Side-chain swaps in a minibinder for sulfofructose kinase

The target is a bacterial sulfofructose kinase.

Target sequence: MNRRRNEPKHEASAANPQLVVGIGTSSVDHLCLVTRHPRLDSKQQLLHYEVQPGGQVPTALVALQRWGLRTAYVGVFADDPGGHLARGSLAREGVDLTAAELRPNTTQPVSVILIDHVTGERSVLYQPGSRLSLNGLNAAALECLRHASAVLLDAVDLPLAVAAAREGKTSGALIVLDVDRPAPGIEELLALSDIVITSPEFPMRLAATENLARALRFTASLGPWFTAATLGPGGALAYVRGQEHFVRGYPVHAVDSTGAGDVFHAGCIYGVLLGWPPEQTLRFAAAASALKCRAIGGRPGIPTASEALELSQDRRG

Starting binder: VTPEDQFIDFVKEAIEYFKKFLDELKNPPGDETFTDVIEKNHKTAYQYVKGILIQMKFLLTLD

The predicted pose of the binder on its target:
Amino acid sequence: MNRRRNEPKHEASAANPQLVVGIGTSSVDHLCLVTRHPRLDSKQQLLHYEVQPGGQVPTALVALQRWGLRTAYVGVFADDPGGHLARGSLAREGVDLTAAELRPNTTQPVSVILIDHVTGERSVLYQPGSRLSLNGLNAAALECLRHASAVLLDAVDLPLAVAAAREGKTSGALIVLDVDRPAPGIEELLALSDIVITSPEFPMRLAATENLARALRFTASLGPWFTAATLGPGGALAYVRGQEHFVRGYPVHAVDSTGAGDVFHAGCIYGVLLGWPPEQTLRFAAAASALKCRAIGGRPGIPTASEALELSQDRRG
Amino acid sequence: VTPEDQFIDFVKEAIEYFKKFLDELKNPPGDETFTDVIEKNHKTAYQYVKGILIQMKFLLTLD
């Protein structure tokens, strides 16, 4: 009789952790720390330069893997140096790559990221990859999706995302979206979705309003029971099961905000799968997102679950 | 806890942070210089200021 949804209880066994399947773009990030944004016809020395594996979905999967969940990536890596870097990075973290393809005659996406030394804010110059489209979900991908507790989609390939959402939903998985802008036909994917976390632009464009709270409610009316918009240092606004939630930001010595949104997605997935209340889930996600900003790049600063949980419980820092 | 209460608590936290920052500027700890104090604090200070401004913008959208 009694429902246990309000108890902060982990799933039955760590020896059999829940599976999160991710489908989305993998990139190679060229992280360039600058004293100021470049002017036309100028030359400046970088304060720091490094190359790291990136991508919204892969970064979230790495966070989840480090926090003790199982993860799997469905996608294509280019058979070039960038693709090998990206694939190798996920393999080293323990992400299941049985449904991933290494494809010849392709190019891996590249991001050149200019990070402002003073603020930690960045600009992204993006080169899309070539010939990375999937021709549907193969047997390995379907097998991963059938065992998923959650499916994370960036929806760059909308028909593929819909197919993956249907397969995951049939198996009872949470369907989680990390999308930038509404595209024609997005409503079908939203109807299949549980969790939609975006920047404010997505819900406001979708609902044709500048009122973010109203935009989140409108987005929820199309399917998701958990809608949220991240606000950087401002935290996040969310509409979860018909109730509005606001979560504060967690000020830190932020050197690079790259990947903060991706870690926020991972935090929300983690809390929901562990059965946490919305407030705890959102505070954890915001804290983890803030803590990751203390290091350059999307993955090196990802905190332990304990560190993020501890910060999330400290309202005053 | 309401969004309004959380915002008030965030502003109170920012006030406490800036009081501490001011004290360190006046009396740098150990062998730190005025500039050392700025260097270790400016990113966090930026986060508080920007966080408050962003929170105000979007809290005005709640019903």

Every structure and binding effect here is a computed estimate, which only an experiment could confirm.

Relative to the starting binder, our first running best, is the I54T+F58G mutant predicted to bind more tightly or more loosely? Far more loosely. On the binder's second helix, I54 rests against target G234, and F58 against target P200, L212 and L231. The mutant cannot be placed reliably, so we have no new contacts to compare. Lost hydrophobic bulk is a plausible cause, as is glycine's tendency to weaken a helix, but we cannot separate the two swaps. Neither is kept.

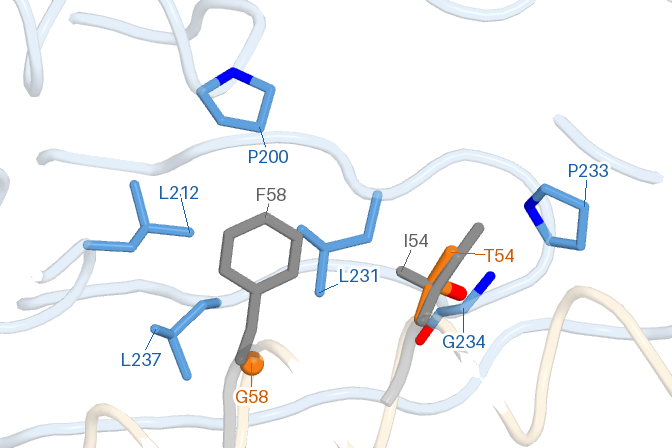
I54T+F58G near target P200, L212, L231 and G234, with old side chains gray, new ones orange and target residues blue. These views use one predicted model apiece and draw its polar contacts as dashes; only those that persist from model to model count as bonds in the text.

Would the D63N mutant be expected to bind less well than the running best? No, about as well. At the binder's tail, aspartate only grazes target R217, and the neutral asparagine finds no lasting partner, so the charge seems to matter little. Binder F58 also loses its three target contacts without apparent cost. We keep the starting binder.

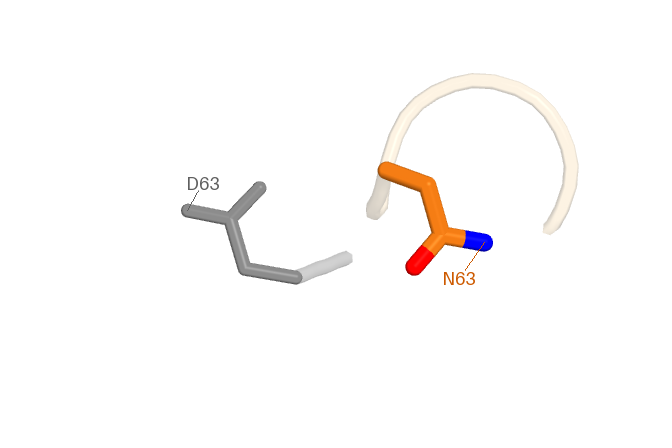
D63N, with the old binder overlaid on the new pose and no target residue near enough to draw.

Is it true that P3I would leave binding unaffected? No, predicted binding rises. Both side chains lie against target F246 from the binder's first helix. Isoleucine may offer that ring a better hydrophobic surface, though the contacts alone do not explain the gain: binder Q6 loses a hydrogen bond and binder F58 some packing. P3I becomes the running best.

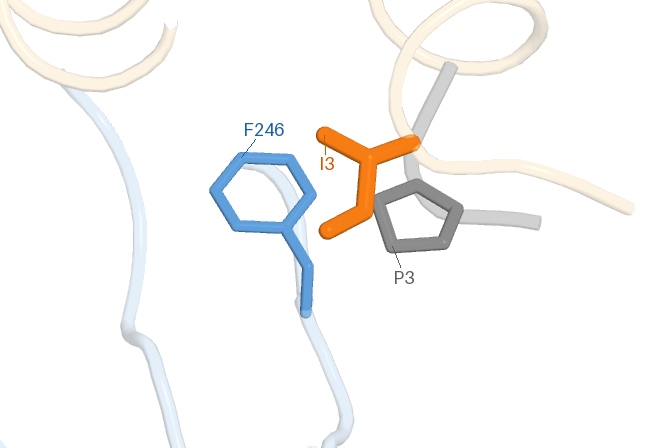
P3I beside target F246.

Does Q6S+Q47W reduce predicted binding? Yes, it does. Binder Q6 leans on target F246, which the shorter serine hardly reaches. On the second helix, tryptophan keeps glutamine's contacts with target P233, P251 and A254 and adds a hydrogen bond to the backbone of target T119. Either thinner packing at position 6 or bulk at 47 could outweigh that bond. Both swaps are dropped.

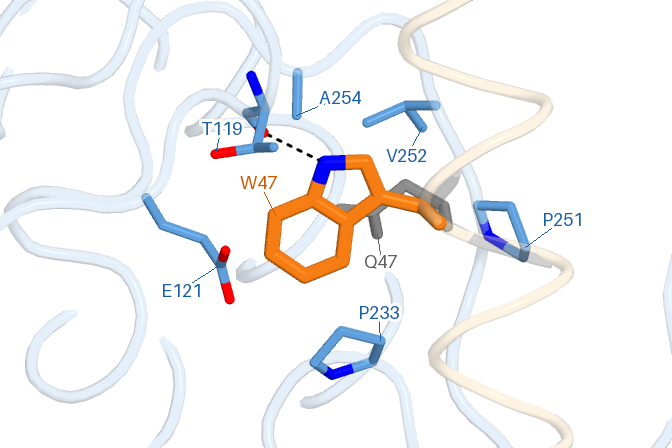
Q47W among target T119, P233, P251 and A254.

Does I3W+Q55M reduce the binder's computed affinity? No, it raises it. Tryptophan takes over isoleucine's contact with target F246, bringing a broad aromatic face. On the second helix, methionine gives up glutamine's hydrogen bond to the target's G234 backbone, but still touches G234 and F246 and now reaches R248. This patch seems to welcome nonpolar surface, although neither swap can claim the credit alone. Both enter the running best.

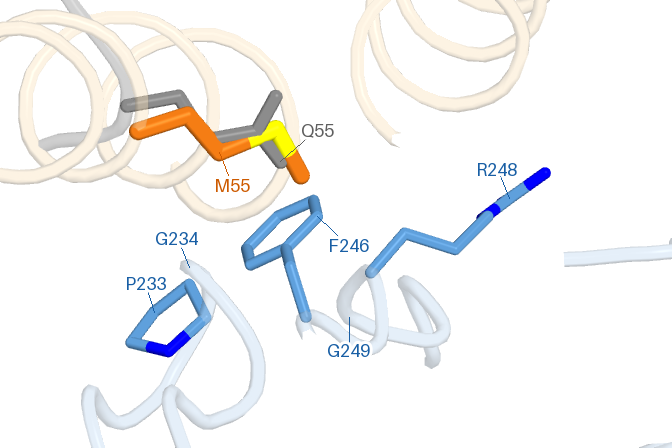
Q55M near target G234, F246 and R248.

Relative to the running best, is M55Y modelled as a tighter or a looser binder? Much looser. Methionine touches target G234, F246 and R248, whereas tyrosine retains only F246, and binder Q6 loses its hold on that same residue. A rigid ring probably fits poorly where a flexible chain can bend into place. M55 stays.

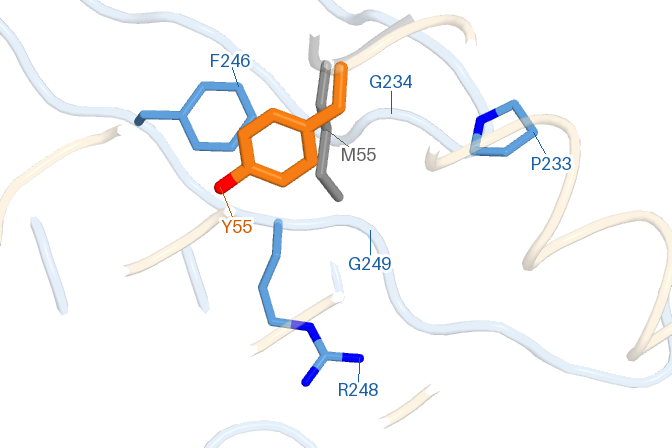
M55Y with target G234, F246 and R248.

Would the Q47M+M55F mutant bind less well than the running best? Yes, far less well, by prediction. Methionine at 47 keeps target P233 and P251 but loses A254. Phenylalanine at 55 behaves like tyrosine: it touches only target F246, from which binder Q6 again comes away. That echo suggests the trouble is the ring rather than tyrosine's hydroxyl, though Q47M may share the blame. We keep neither.

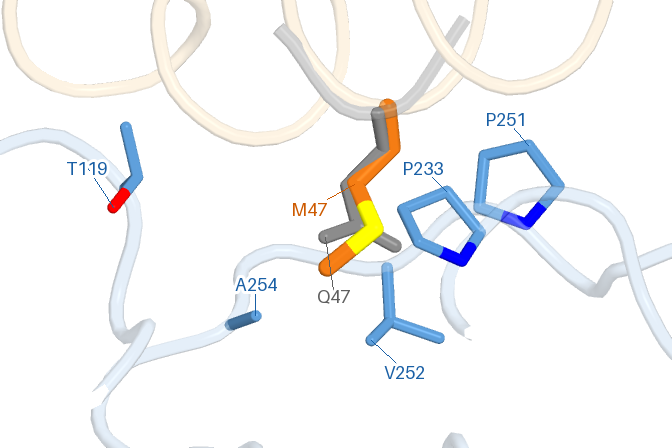
Q47M near target P233, P251 and A254.

Is it true that Q6W+K40S would leave predicted binding unaffected? Yes, essentially. In the running best, Q6 hydrogen-bonds to the target backbone at F246 and R248. Tryptophan bonds to the backbone of target V247 instead and lies against target L231, F246 and V247, while binder F10, I54 and M55 each shed a contact. Gains and losses may cancel. Binder position 40 only brushes target H253 either way. The running best stands.

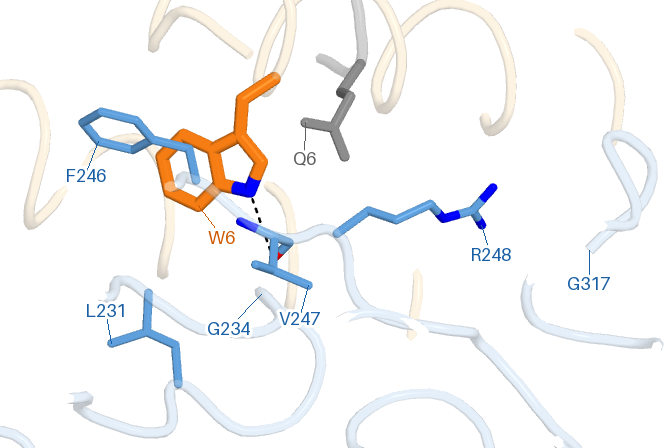
Q6W among target L231, F246, V247 and R248.

Does Q6L+E13Q reduce modelled binding? Yes, it reduces it. Leucine still meets target F246, but its side chain cannot form glutamine's hydrogen bonds. Farther along the first helix, E13Q turns a salt bridge with target R248 into a hydrogen bond, with packing against target R248 and R316. This arginine-rich surface probably prefers a negative charge, although either swap could cause the drop. Q6 and E13 remain.

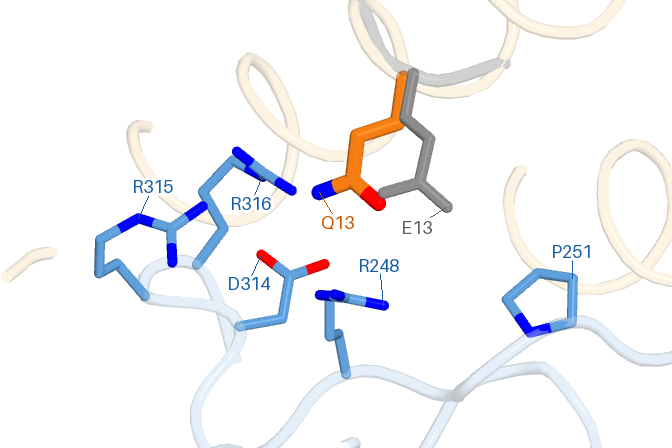
E13Q near target R248, R315 and R316.

Does Q6E+H42V reduce the binder's predicted affinity? No, it leaves it about as is. Glutamate stays against target F246 and trades the backbone hydrogen bonds for a salt bridge with target R283. On the second helix, histidine touches target V118 and bonds to its backbone, whereas valine only skims it. The new charge pair may offset these losses. Neither swap is carried forward.

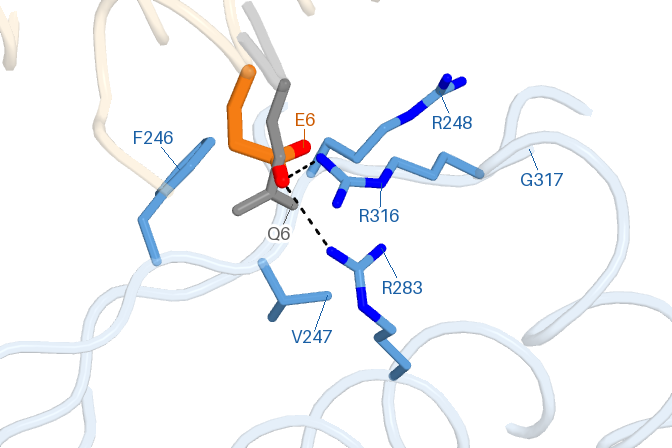
Q6E beside target F246, R248 and R283.

Compared with the running best, is I54D expected to be a tighter or a looser binder? Looser by a wide margin. Isoleucine nestles against target L231 and G234. Aspartate gains a hydrogen bond to the G234 backbone but loses L231, while binder K50 loses its salt bridge with target E121. One hydrogen bond probably cannot repay the cost of drawing a charge out of water into a nonpolar patch. I54 stays.

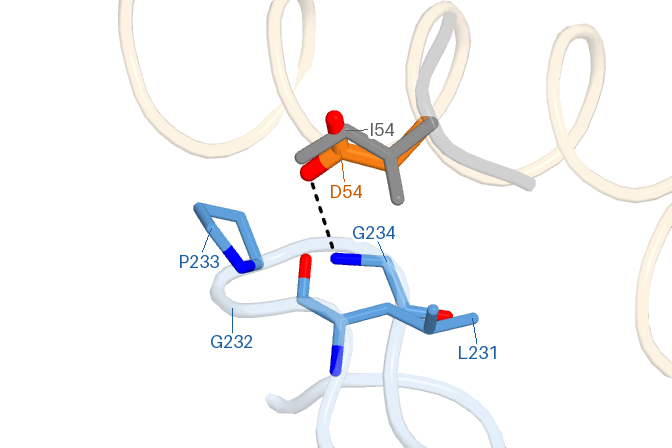
I54D next to target L231, P233 and G234.

Would the T44N+L59V mutant be predicted to bind less well than the running best? Yes, less well. Both sites are on the second helix. Threonine is only in glancing contact with target P251, V252 and H253, and asparagine settles against V252. Meanwhile, the shorter valine loses leucine's contact with target F246. That loss is a plausible cause, though the pair leaves it unproven. Both swaps are set aside.

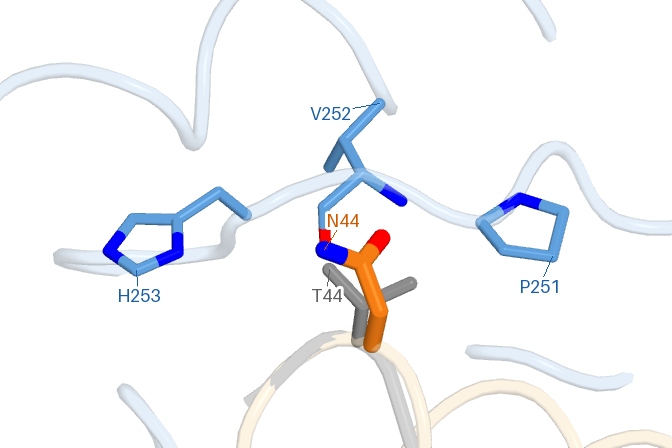
T44N alongside target P251, V252 and H253.

Is it true that K40N+K50R would leave binding unaffected? Yes, computed binding is essentially unchanged. Binder position 40 again only grazes target H253. At 50, midway along the second helix, arginine keeps lysine's contact with target P233 but loses the salt bridge to target E121, which suggests that the bridge is dispensable here. The running best keeps both lysines.

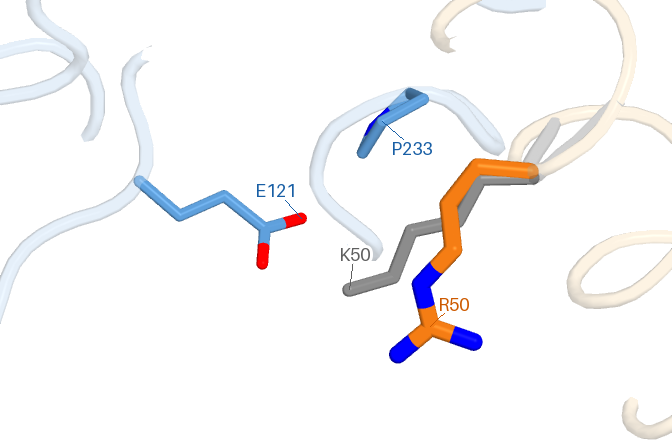
K50R with target E121 and P233.

Does K43L+F58L reduce predicted binding? No, it increases it. Binder K43 bonds to the backbone of target H117 and lies along target H253 and V255. Leucine forfeits the bond but keeps that packing and adds target T119 and A254, so a nonpolar side chain seems to suit these loops. At 58, leucine retains target L212 and exchanges P200 and L231 for L237 and F246. Either swap may drive the gain, and both are kept.

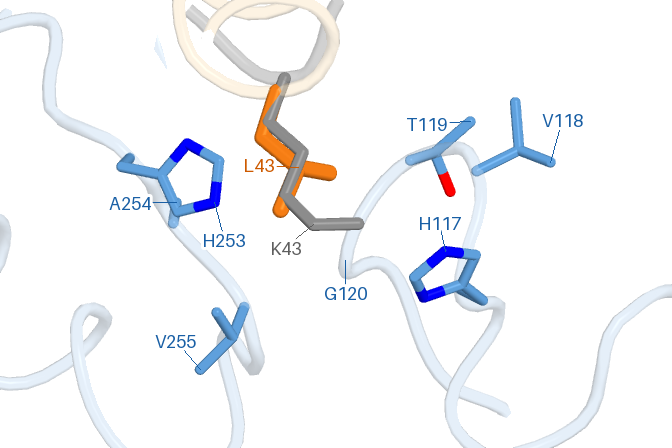
K43L among target H117, T119, H253, A254 and V255.

The best design overall thus carries P3W+K43L+Q55M+F58L and is predicted to bind far better than the start.

Final binder: VTWEDQFIDFVKEAIEYFKKFLDELKNPPGDETFTDVIEKNHLTAYQYVKGILIMMKLLLTLD

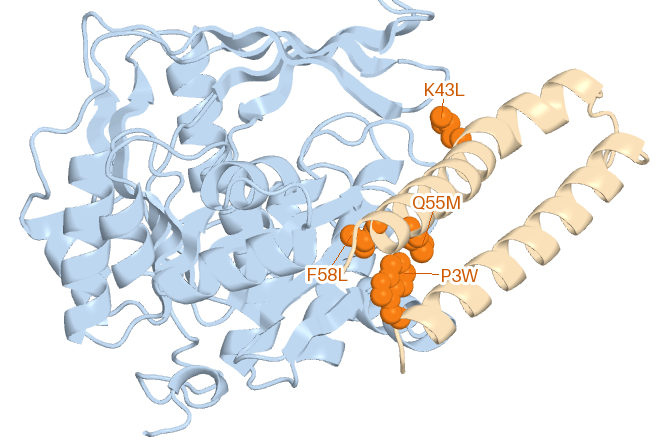
The final complex, with the target pale blue, the binder pale orange and side chains that differ from the start as orange spheres.

So what does this target want from a binder? The predictions favor hydrophobic cover around target F246, G234, L231 and L212: a large nonpolar side chain at binder position 3, isoleucine at 54, flexible methionine at 55, and leucine at 58 and perhaps 59. They also favor designs with leucine at 43, between the target's T119 and H253 loops, glutamine at 47 against target P233 and P251, and glutamate at 13 facing target R248. Binder position 6 accepts varied side chains, apparently provided they both reach target F246 and make a polar contact. Many of these preferences rest on paired swaps and remain tentative.

Binder positions 40, 42, 50 and 63 appear to tolerate the swaps tried. What the predictions most strongly disfavor is an aromatic ring at 55, a negative charge at 54, and stripping hydrophobic bulk from 54 and 58 together.